# Editing a minibinder against a Culicoides gamma-glutamylcyclotransferase family protein

The binder covered a largely hydrophobic surface of this Culicoides protein, made of loops, neighboring strands and a short C-terminal helix, with charged side chains scattered among them.

Target sequence: MSLVRVFLYGTLKRGQPNYHWLTNPDHGYAKFICDAITVEKFPLIIASRFNIPFLLNIPGKGHQIKGEVYEIDEKMLHNLDKLEDYPSLYGREVKRVRKRDGTSEIMECVTYYLKNPPESLLKLEFLDEYLDSDEKKFKPEEYEEFTFDDLIN

Starting binder, 86 residues: NNLSKNLSEEEAREFLKKILERTAYHLMRHGMAAYVVFVEDVLNKIDSMSKEDMRKGAEELVEMFKGKGEDGEKIVKVLEHFLYRI

Predicted starting complex, target first:
């Protein structure tokens, strides 16, 4: 079985709204390895009234990004690709990250990023970490359900 | 003269605003949350858009949601109706 490493910086981190994707055995294998920081700088932004984090693939801009490294199998990678709507919405590339455990070991990790971001996202504050597990902001069941039928006449 | 077929620029703006606000919540409810930023990009600019700008924005969103299952096709249908009206 082939295992790969993935660097996660957003809602999939421990204590964040989508962490359950990684812990669900029906999705495959995932094991937390370490906290890490990207070797290169990237824009990390929180966008929308719904507080959605995005990494933008513009090396050298923004900050080195703090996140988590997981070891995952092919089934989990496939299910993460589905969650991220890769390759249509998100792209993914291997990025170098450094362990935040005192060893400073460098690893190469699969990393997801938003493709073709609206230009307005580049005007948002660039962050080095998605710190808030913001449960109130990513609660789809609390949002109003709308239809379109009355608009089509 | 077919003036009754086409929305004025202000009517188009208000109609498109209504469509896109509902689209943002629809995306959140149906597991398509990350797409919201593209819808909001149009909403945030809409007060400064001409009718032609609104047409182009709507066309781009139609292309984005084509082939995204039943939930995406509902968005396509309402945006195509908008495009017919302008």
């Amino acid at each position: 079985m082939s295992l790969v490493r993935v660097f996660l910086y957003g809602t999939l981190k421990r204590g964040q709204p989508n962490y359950h994707w990684l812990t669900n055995p029906d999705h495959g294998y995932a094991k937390f390895i370490c906290d890490a920081i990207t070797v290169e700088k990237f824009p990390l932004i929180i966008a929308s009234r719904f507080n959605i984090p995005f990494l933008l693939n513009i090396p050298g801009k923004g900050h080195q990004i703090k996140g988590e490294v997981y070891e995952i199998d092919e089934k989990m990678l496939h299910n993460l690709d589905k969650l991220e709507d890769y390759p249509s919405l998100y792209g993914r590339e291997v990025k170098r990250v450094r362990k935040r455990d005192g060893t400073s070991e460098i690893m190469e990790c699969v990393t997801y990023y938003l493709k073709n971001p609206p230009e307005s996202l580049l005007k948002l504050e660039f962050l080095d970490e998605y710190l808030d597990s913001d449960e109130k902001k990513f609660k789809p069941e609390e949002y109003e359900e709308f239809t379109f039928d009355d608009l089509i006449n | 003269n077919n003036l009754s077929k086409n929305l004025s620029e202000e009517e188009a703006r208000e109609f498109l605003k209504k469509i896109l606000e509902r689209t943002a919540y629809h995306l959140m409810r149906h597991g398509m949350a990350a797409y919201v930023v593209f819808v909001e990009d149009v909403l945030n600019k809409i007060d400064s858009m001409s009718k032609e700008d609104m047409r182009k924005g709507a066309e781009e969103l139609v292309e984005m949601f084509k082939g995204k299952g039943e939930d995406g096709e509902k968005i396509v249908k309402v945006l195509e109706h908008f495009l017919y009206r302008i």

Binder helix 1 ran from target Phe50 to Leu151, helix 2 lay across target Phe54, Leu89 and Pro118, and helix 4 met target Phe148 and Ile152. All structures and changes in binding were computed, and none was checked by measurement.

## Step 1: F15V and K18W

Binder Phe15 and Lys18, in helix 1, both rested against target Leu151. The edited design ranked worse than the start. Trp18 kept that contact and reached target Phe146, but Val15 had no steady partner, and binder Arg22 lost its salt bridge to target Asp150. Valine may have been too short, or tryptophan too crowding.

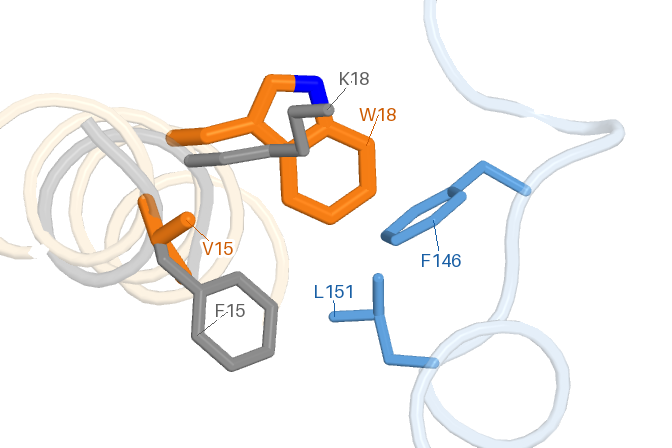
K18W and F15V near target Phe146 and Leu151, with old side chains gray, new ones orange and target residues blue. Only one of the repeated predictions is pictured each time, with dashes for its possible hydrogen bonds; a bond that most other predictions lack is treated as absent in the text.

## Step 2: T23F and E40T

Binder Thr23 in helix 1 grazed target Phe148, while Glu40 in helix 2 hydrogen-bonded to target Ser48 and formed a salt bridge with Arg49. The pair was expected to reduce affinity sharply. No reliable binding mode emerged, leaving the cause uncertain, though short, neutral threonine could not have replaced that salt bridge.

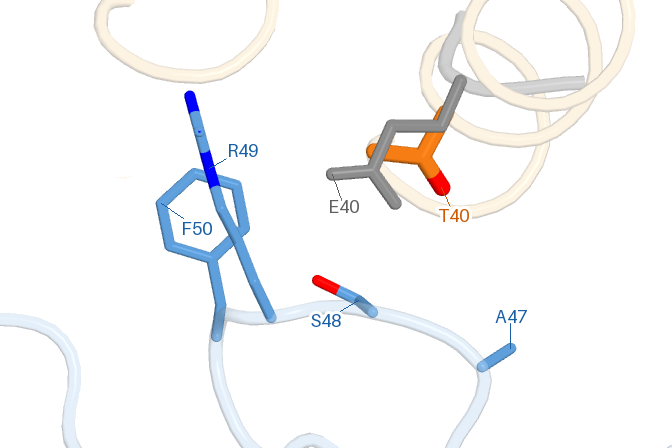
E40T beside target Ala47, Ser48, Arg49 and Phe50.

## Step 3: F15H, E21N and E40R

Binder Phe15 touched target Leu151, and Glu21 (helix 1) and Glu40 both paired with target Arg49. This variant was predicted to destabilize the complex. His15 held Leu151 and bonded to its backbone, but Asn21 lost contact and Arg40 only brushed target Phe50. Replacing both acids and adding a positive charge near Arg49 was the likely cost.

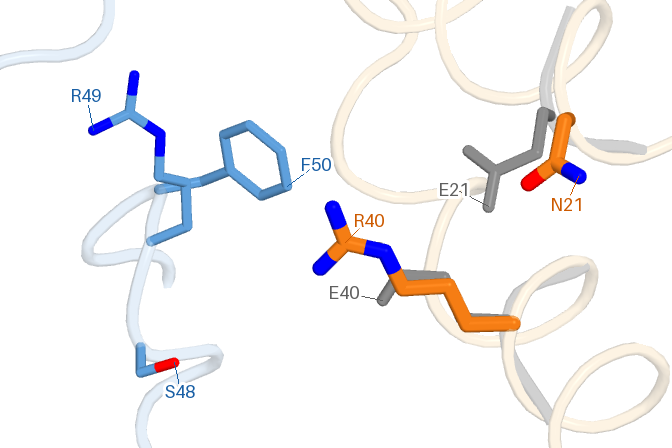
E40R and E21N near target Ser48, Arg49 and Phe50.

## Step 4: F38D and K74W

Binder Phe38 in helix 2 sat against target Leu89, Leu114 and Pro118; Lys74 in helix 4 leaned on target Phe148. The result ranked worse. Asp38 found no lasting partner, Trp74 only skimmed the target's C-terminal region, and the binder shifted. A small carboxylate probably suited the hydrophobic patch poorly.

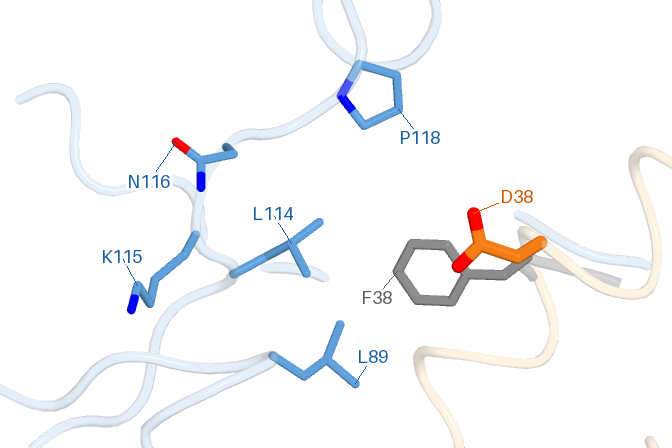
F38D with target Leu89, Leu114, Asn116 and Pro118.

## Step 5: M32P and V37I

Binder Met32, in the loop before helix 2, had no steady target contact, and Val37 in that helix touched target Phe54. These edits were predicted to stabilize the complex, and the design became the running best. Ile37 additionally reached target Leu114 and Pro118, plausibly filling hydrophobic space with its extra carbon. Pro32 lightly met target Asp85, which gained a salt bridge from binder Lys68.

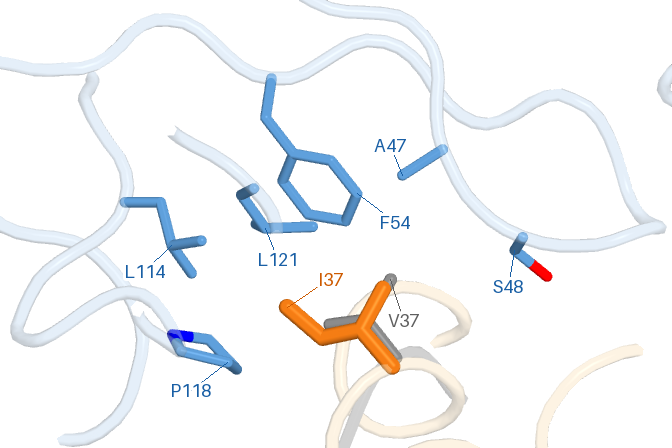
V37I among target Phe54, Leu114, Pro118 and Leu121.

## Step 6: H26F and F38Y

Binder His26 in helix 1 lay against target Phe148, and Phe38 against target Leu89 and Pro118. The new design ranked better than the running best and replaced it. Phe26 offered Phe148 a less polar ring, while Tyr38 kept its packing and hydrogen-bonded to the backbone of target Asn116. Either could have supplied the gain.

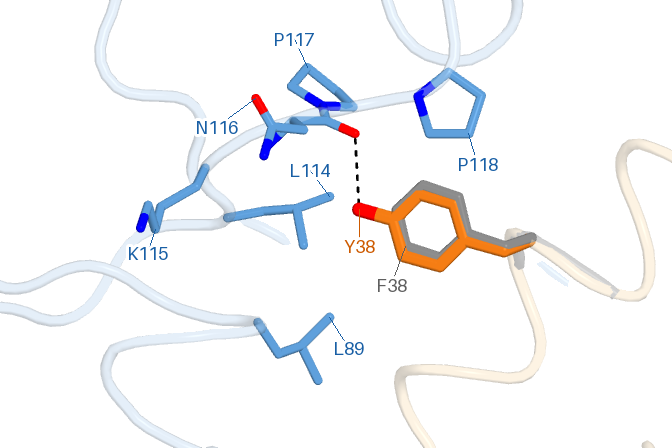
F38Y beside target Leu89, Asn116 and Pro118.

## Step 7: A34W and V78I

Binder Ala34 in helix 2 nestled against target Phe54, Leu89 and Tyr90, and Val78 in helix 4 against target Phe148, Leu151 and Ile152. A large drop in affinity was expected. Ile78 kept the same partners, and Trp34 even added target Ile52 and hydrogen bonds to Leu83 and Glu84. Packing by binder Tyr25 and Tyr38 thinned, however, suggesting that the indole was too bulky for proper seating.

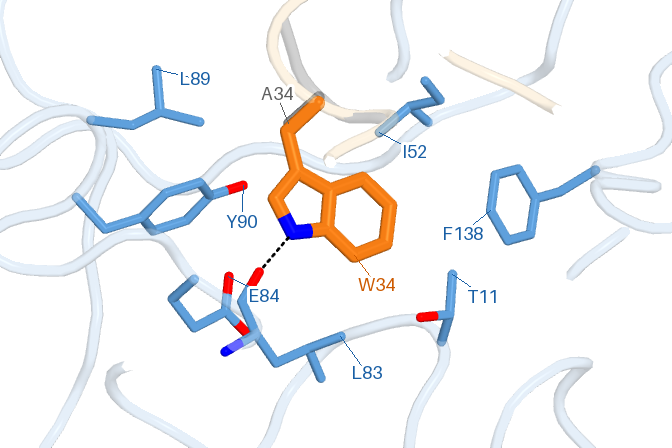
A34W among target Ile52, Leu83, Glu84, Leu89 and Tyr90.

## Step 8: E21T, I37V and E40M

Binder Glu21 and Glu40 held target Arg49, and Ile37 touched target Phe54, Leu114 and Pro118. This combination ranked far worse. Thr21 lost contact, Met40 settled on target Phe50, and Val37 traded target Leu114 for Leu121. Hydrophobic packing apparently could not replace the salt bridges, although shortening residue 37 may also have mattered.

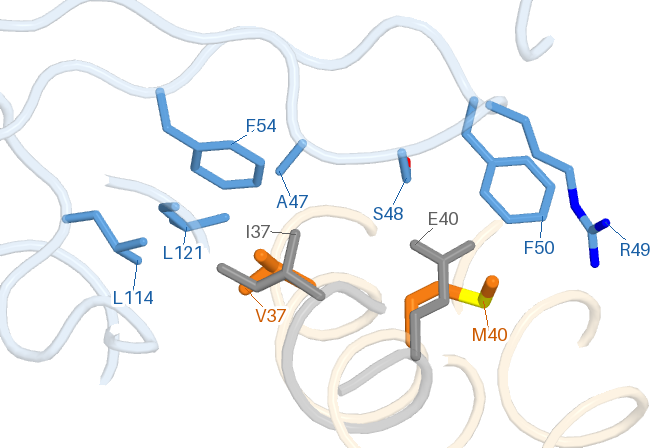
I37V and E40M near target Ser48, Arg49, Phe50, Phe54 and Leu114.

## Step 9: V36F and Y38F

In helix 2, binder Val36 touched target Phe50, and Tyr38 bonded to the target Asn116 backbone. The edits were predicted to destabilize the complex greatly. Phe36 spread onto target Ala47, Ile52 and Phe54, while Phe38 lost the hydrogen bond. Because earlier running bests had tolerated Phe38, crowding at 36 seemed the likelier main cause.

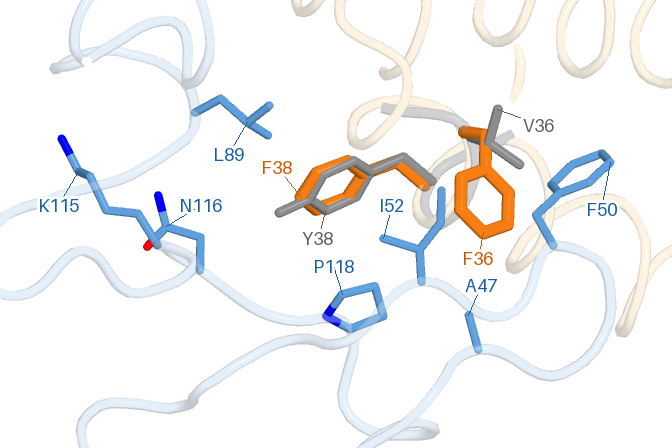
Y38F and V36F with target Ala47, Phe50, Ile52, Leu89 and Asn116.

## Step 10: A24L, R29K and A34G

In helix 1, binder Ala24 just reached target Phe50 and Arg29 paired with target Glu145; Ala34 rested on target Phe54, Leu89 and Tyr90. The trio was expected to enhance affinity and was carried forward as the running best. Leu24 packed against target Arg49 and Phe50, and binder Glu40 gained a bond to the Arg49 backbone. Lys29 lost the salt bridge and Gly34 made only light contact, so leucine was the most visible explanation, though glycine may have eased seating.

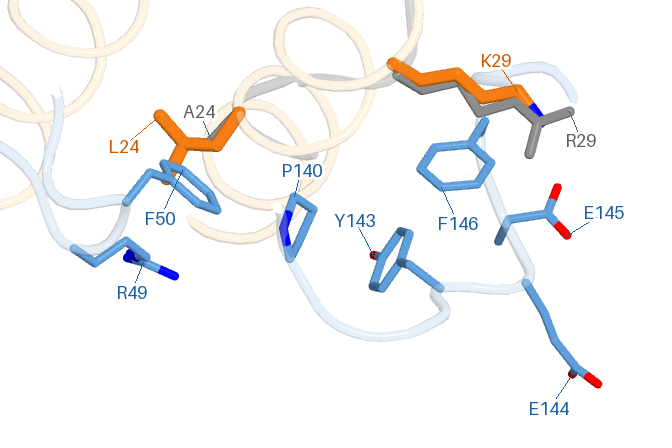
R29K and A24L near target Arg49, Phe50 and Glu145.

## Step 11: E21N, K77R and V78F

Binder Glu21 paired with target Arg49, while Lys77 and Val78 in helix 4 both touched target Ile152. The variant ranked below the running best. Asn21 offered Arg49 only a hydrogen bond, Arg77 scarcely met Ile152, and Phe78 and binder His81 lost it. Weaker charge pairing and a displaced helix 4 were both plausible causes.

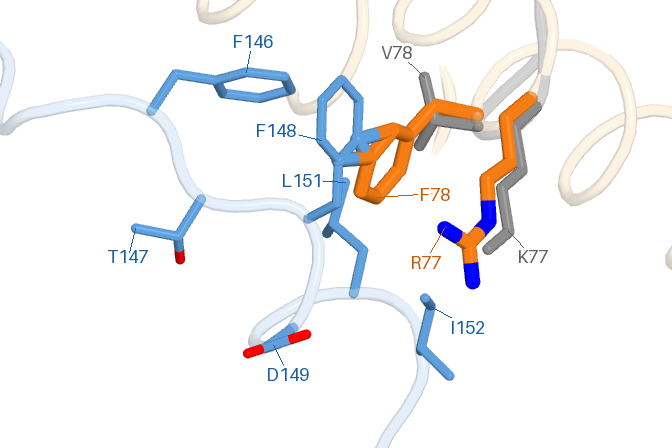
V78F and K77R beside target Phe148, Leu151 and Ile152.

## Step 12: K18A and E21P

Binder Lys18 lay along target Leu151, and Glu21 bridged to target Arg49. Affinity was expected to fall. Ala18 hardly reached Leu151, and Pro21 had no stable partner. Besides removing the charge pair, proline may have strained helix 1.

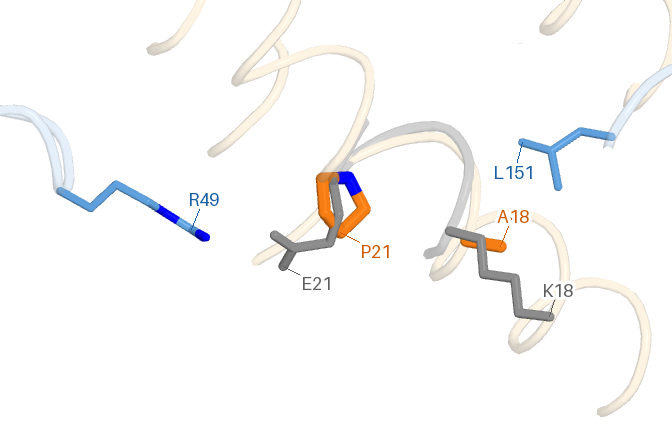
K18A and E21P with target Arg49 and Leu151.

## Step 13: R22G, K29R and K74Y

Binder Arg22 in helix 1 bonded to the target Thr147 backbone, paired with Asp150 and touched Phe148 and Leu151. Binder Lys29 had no steady partner, and Lys74 met target Phe148. The ranking was essentially unchanged, so the running best stayed. Gly22 gave up nearly everything, but Arg29 regained target Glu145 and Tyr74 bonded to the Phe148 backbone, perhaps compensating.

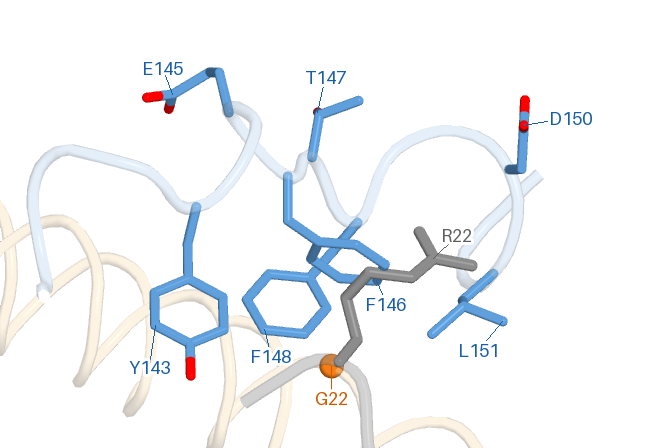
R22G near target Phe146, Thr147, Phe148, Asp150 and Leu151.

## Step 14: R22K and K74E

Binder Arg22 again started with its bonds to target Thr147 and Asp150, and Lys74 with its packing on target Phe148. No clear change in affinity was expected, and neither edit was kept. Lys22 reproduced arginine's interactions, and Glu74 still touched Phe148, suggesting that charge mattered little at 74.

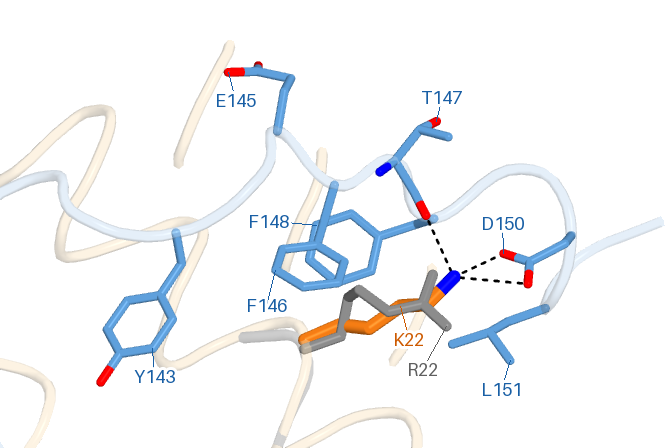
R22K beside target Thr147, Phe148, Asp150 and Leu151.

## Step 15: M28F, Y35D and E40Y

Binder Met28 in helix 1 contacted target Phe50, Phe138 and Pro140. In helix 2, Tyr35 bonded to target Asp85 and covered Leu89, while Glu40 held target Ser48 and Arg49. The design ranked far worse. Its placement could not be modelled with confidence. Repulsion between Asp35 and target Asp85, loss of the Glu40 salt bridge, or a rigid ring at 28 could each have contributed.

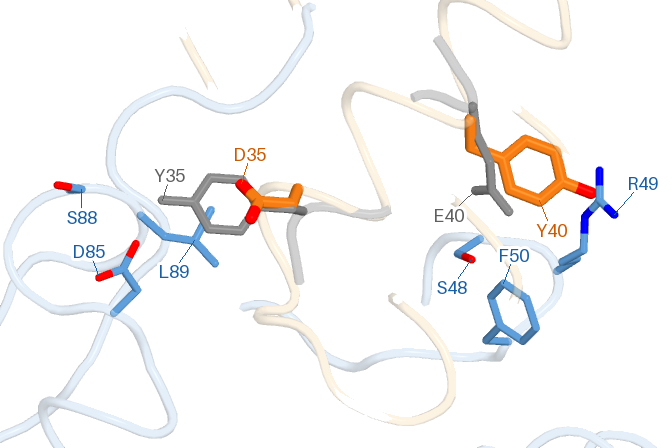
E40Y and Y35D, overlaid on the earlier design's pose, near target Ser48, Arg49, Asp85 and Leu89.

## Step 16: T23L and P32K

Binder Thr23 made glancing contact with target Phe148, and Pro32 rested on target Asp85. The variant ranked about level with the running best and was not adopted. Leu23 packed against Phe148, but binder Lys74 and Ile75 let go of it, and Lys32 found no steady partner. Gains and losses may have cancelled.

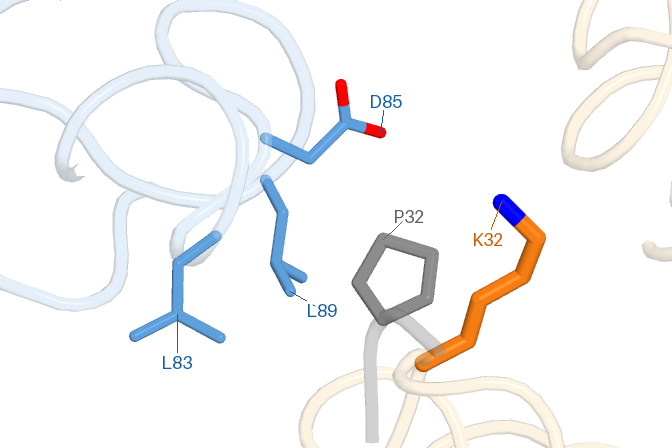
P32K near target Leu83, Asp85 and Leu89.

## The final design

The overall best came from step 10 and ranked far better than the start, with a confidently predicted interface. It carried A24L, H26F, R29K, M32P, A34G, V37I and F38Y.

Final binder: NNLSKNLSEEEAREFLKKILERTLYFLMKHGPAGYVIYVEDVLNKIDSMSKEDMRKGAEELVEMFKGKGEDGEKIVKVLEHFLYRI

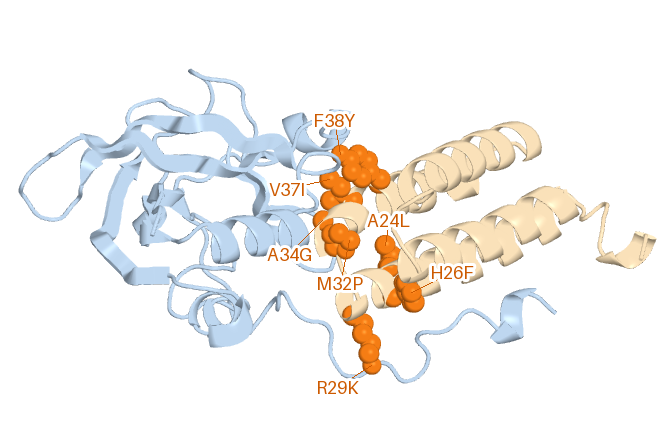
The final complex, with the target pale blue, the binder pale orange and side chains that differ from the start as orange spheres.

## What this target wants

Since edits always came in groups, single-position preferences remain inferences. The predictions favored glutamates at binder positions 21 and 40, facing target Arg49; every variant that replaced either ranked worse.

They also favored well-fitted hydrophobic packing: binder Leu24, Tyr25, Met28 and Val36 around target Phe50, and Ile37 across target Phe54, Leu114 and Pro118. Tyrosines at binder positions 35 and 38 combined packing on target Leu89 with hydrogen bonds to Asp85 and the Asn116 backbone, respectively. Binder Phe15, Lys18, Phe26 and Val78 covered target Phe148 and Leu151, while positions 22, 29, 32 and 74 appeared more tolerant.

The predictions argued against aspartate in place of either tyrosine, proline within helix 1, and large rings at binder positions 34, 36 and 78. At 34 and 36, small side chains were favored even though larger ones touched more of the target.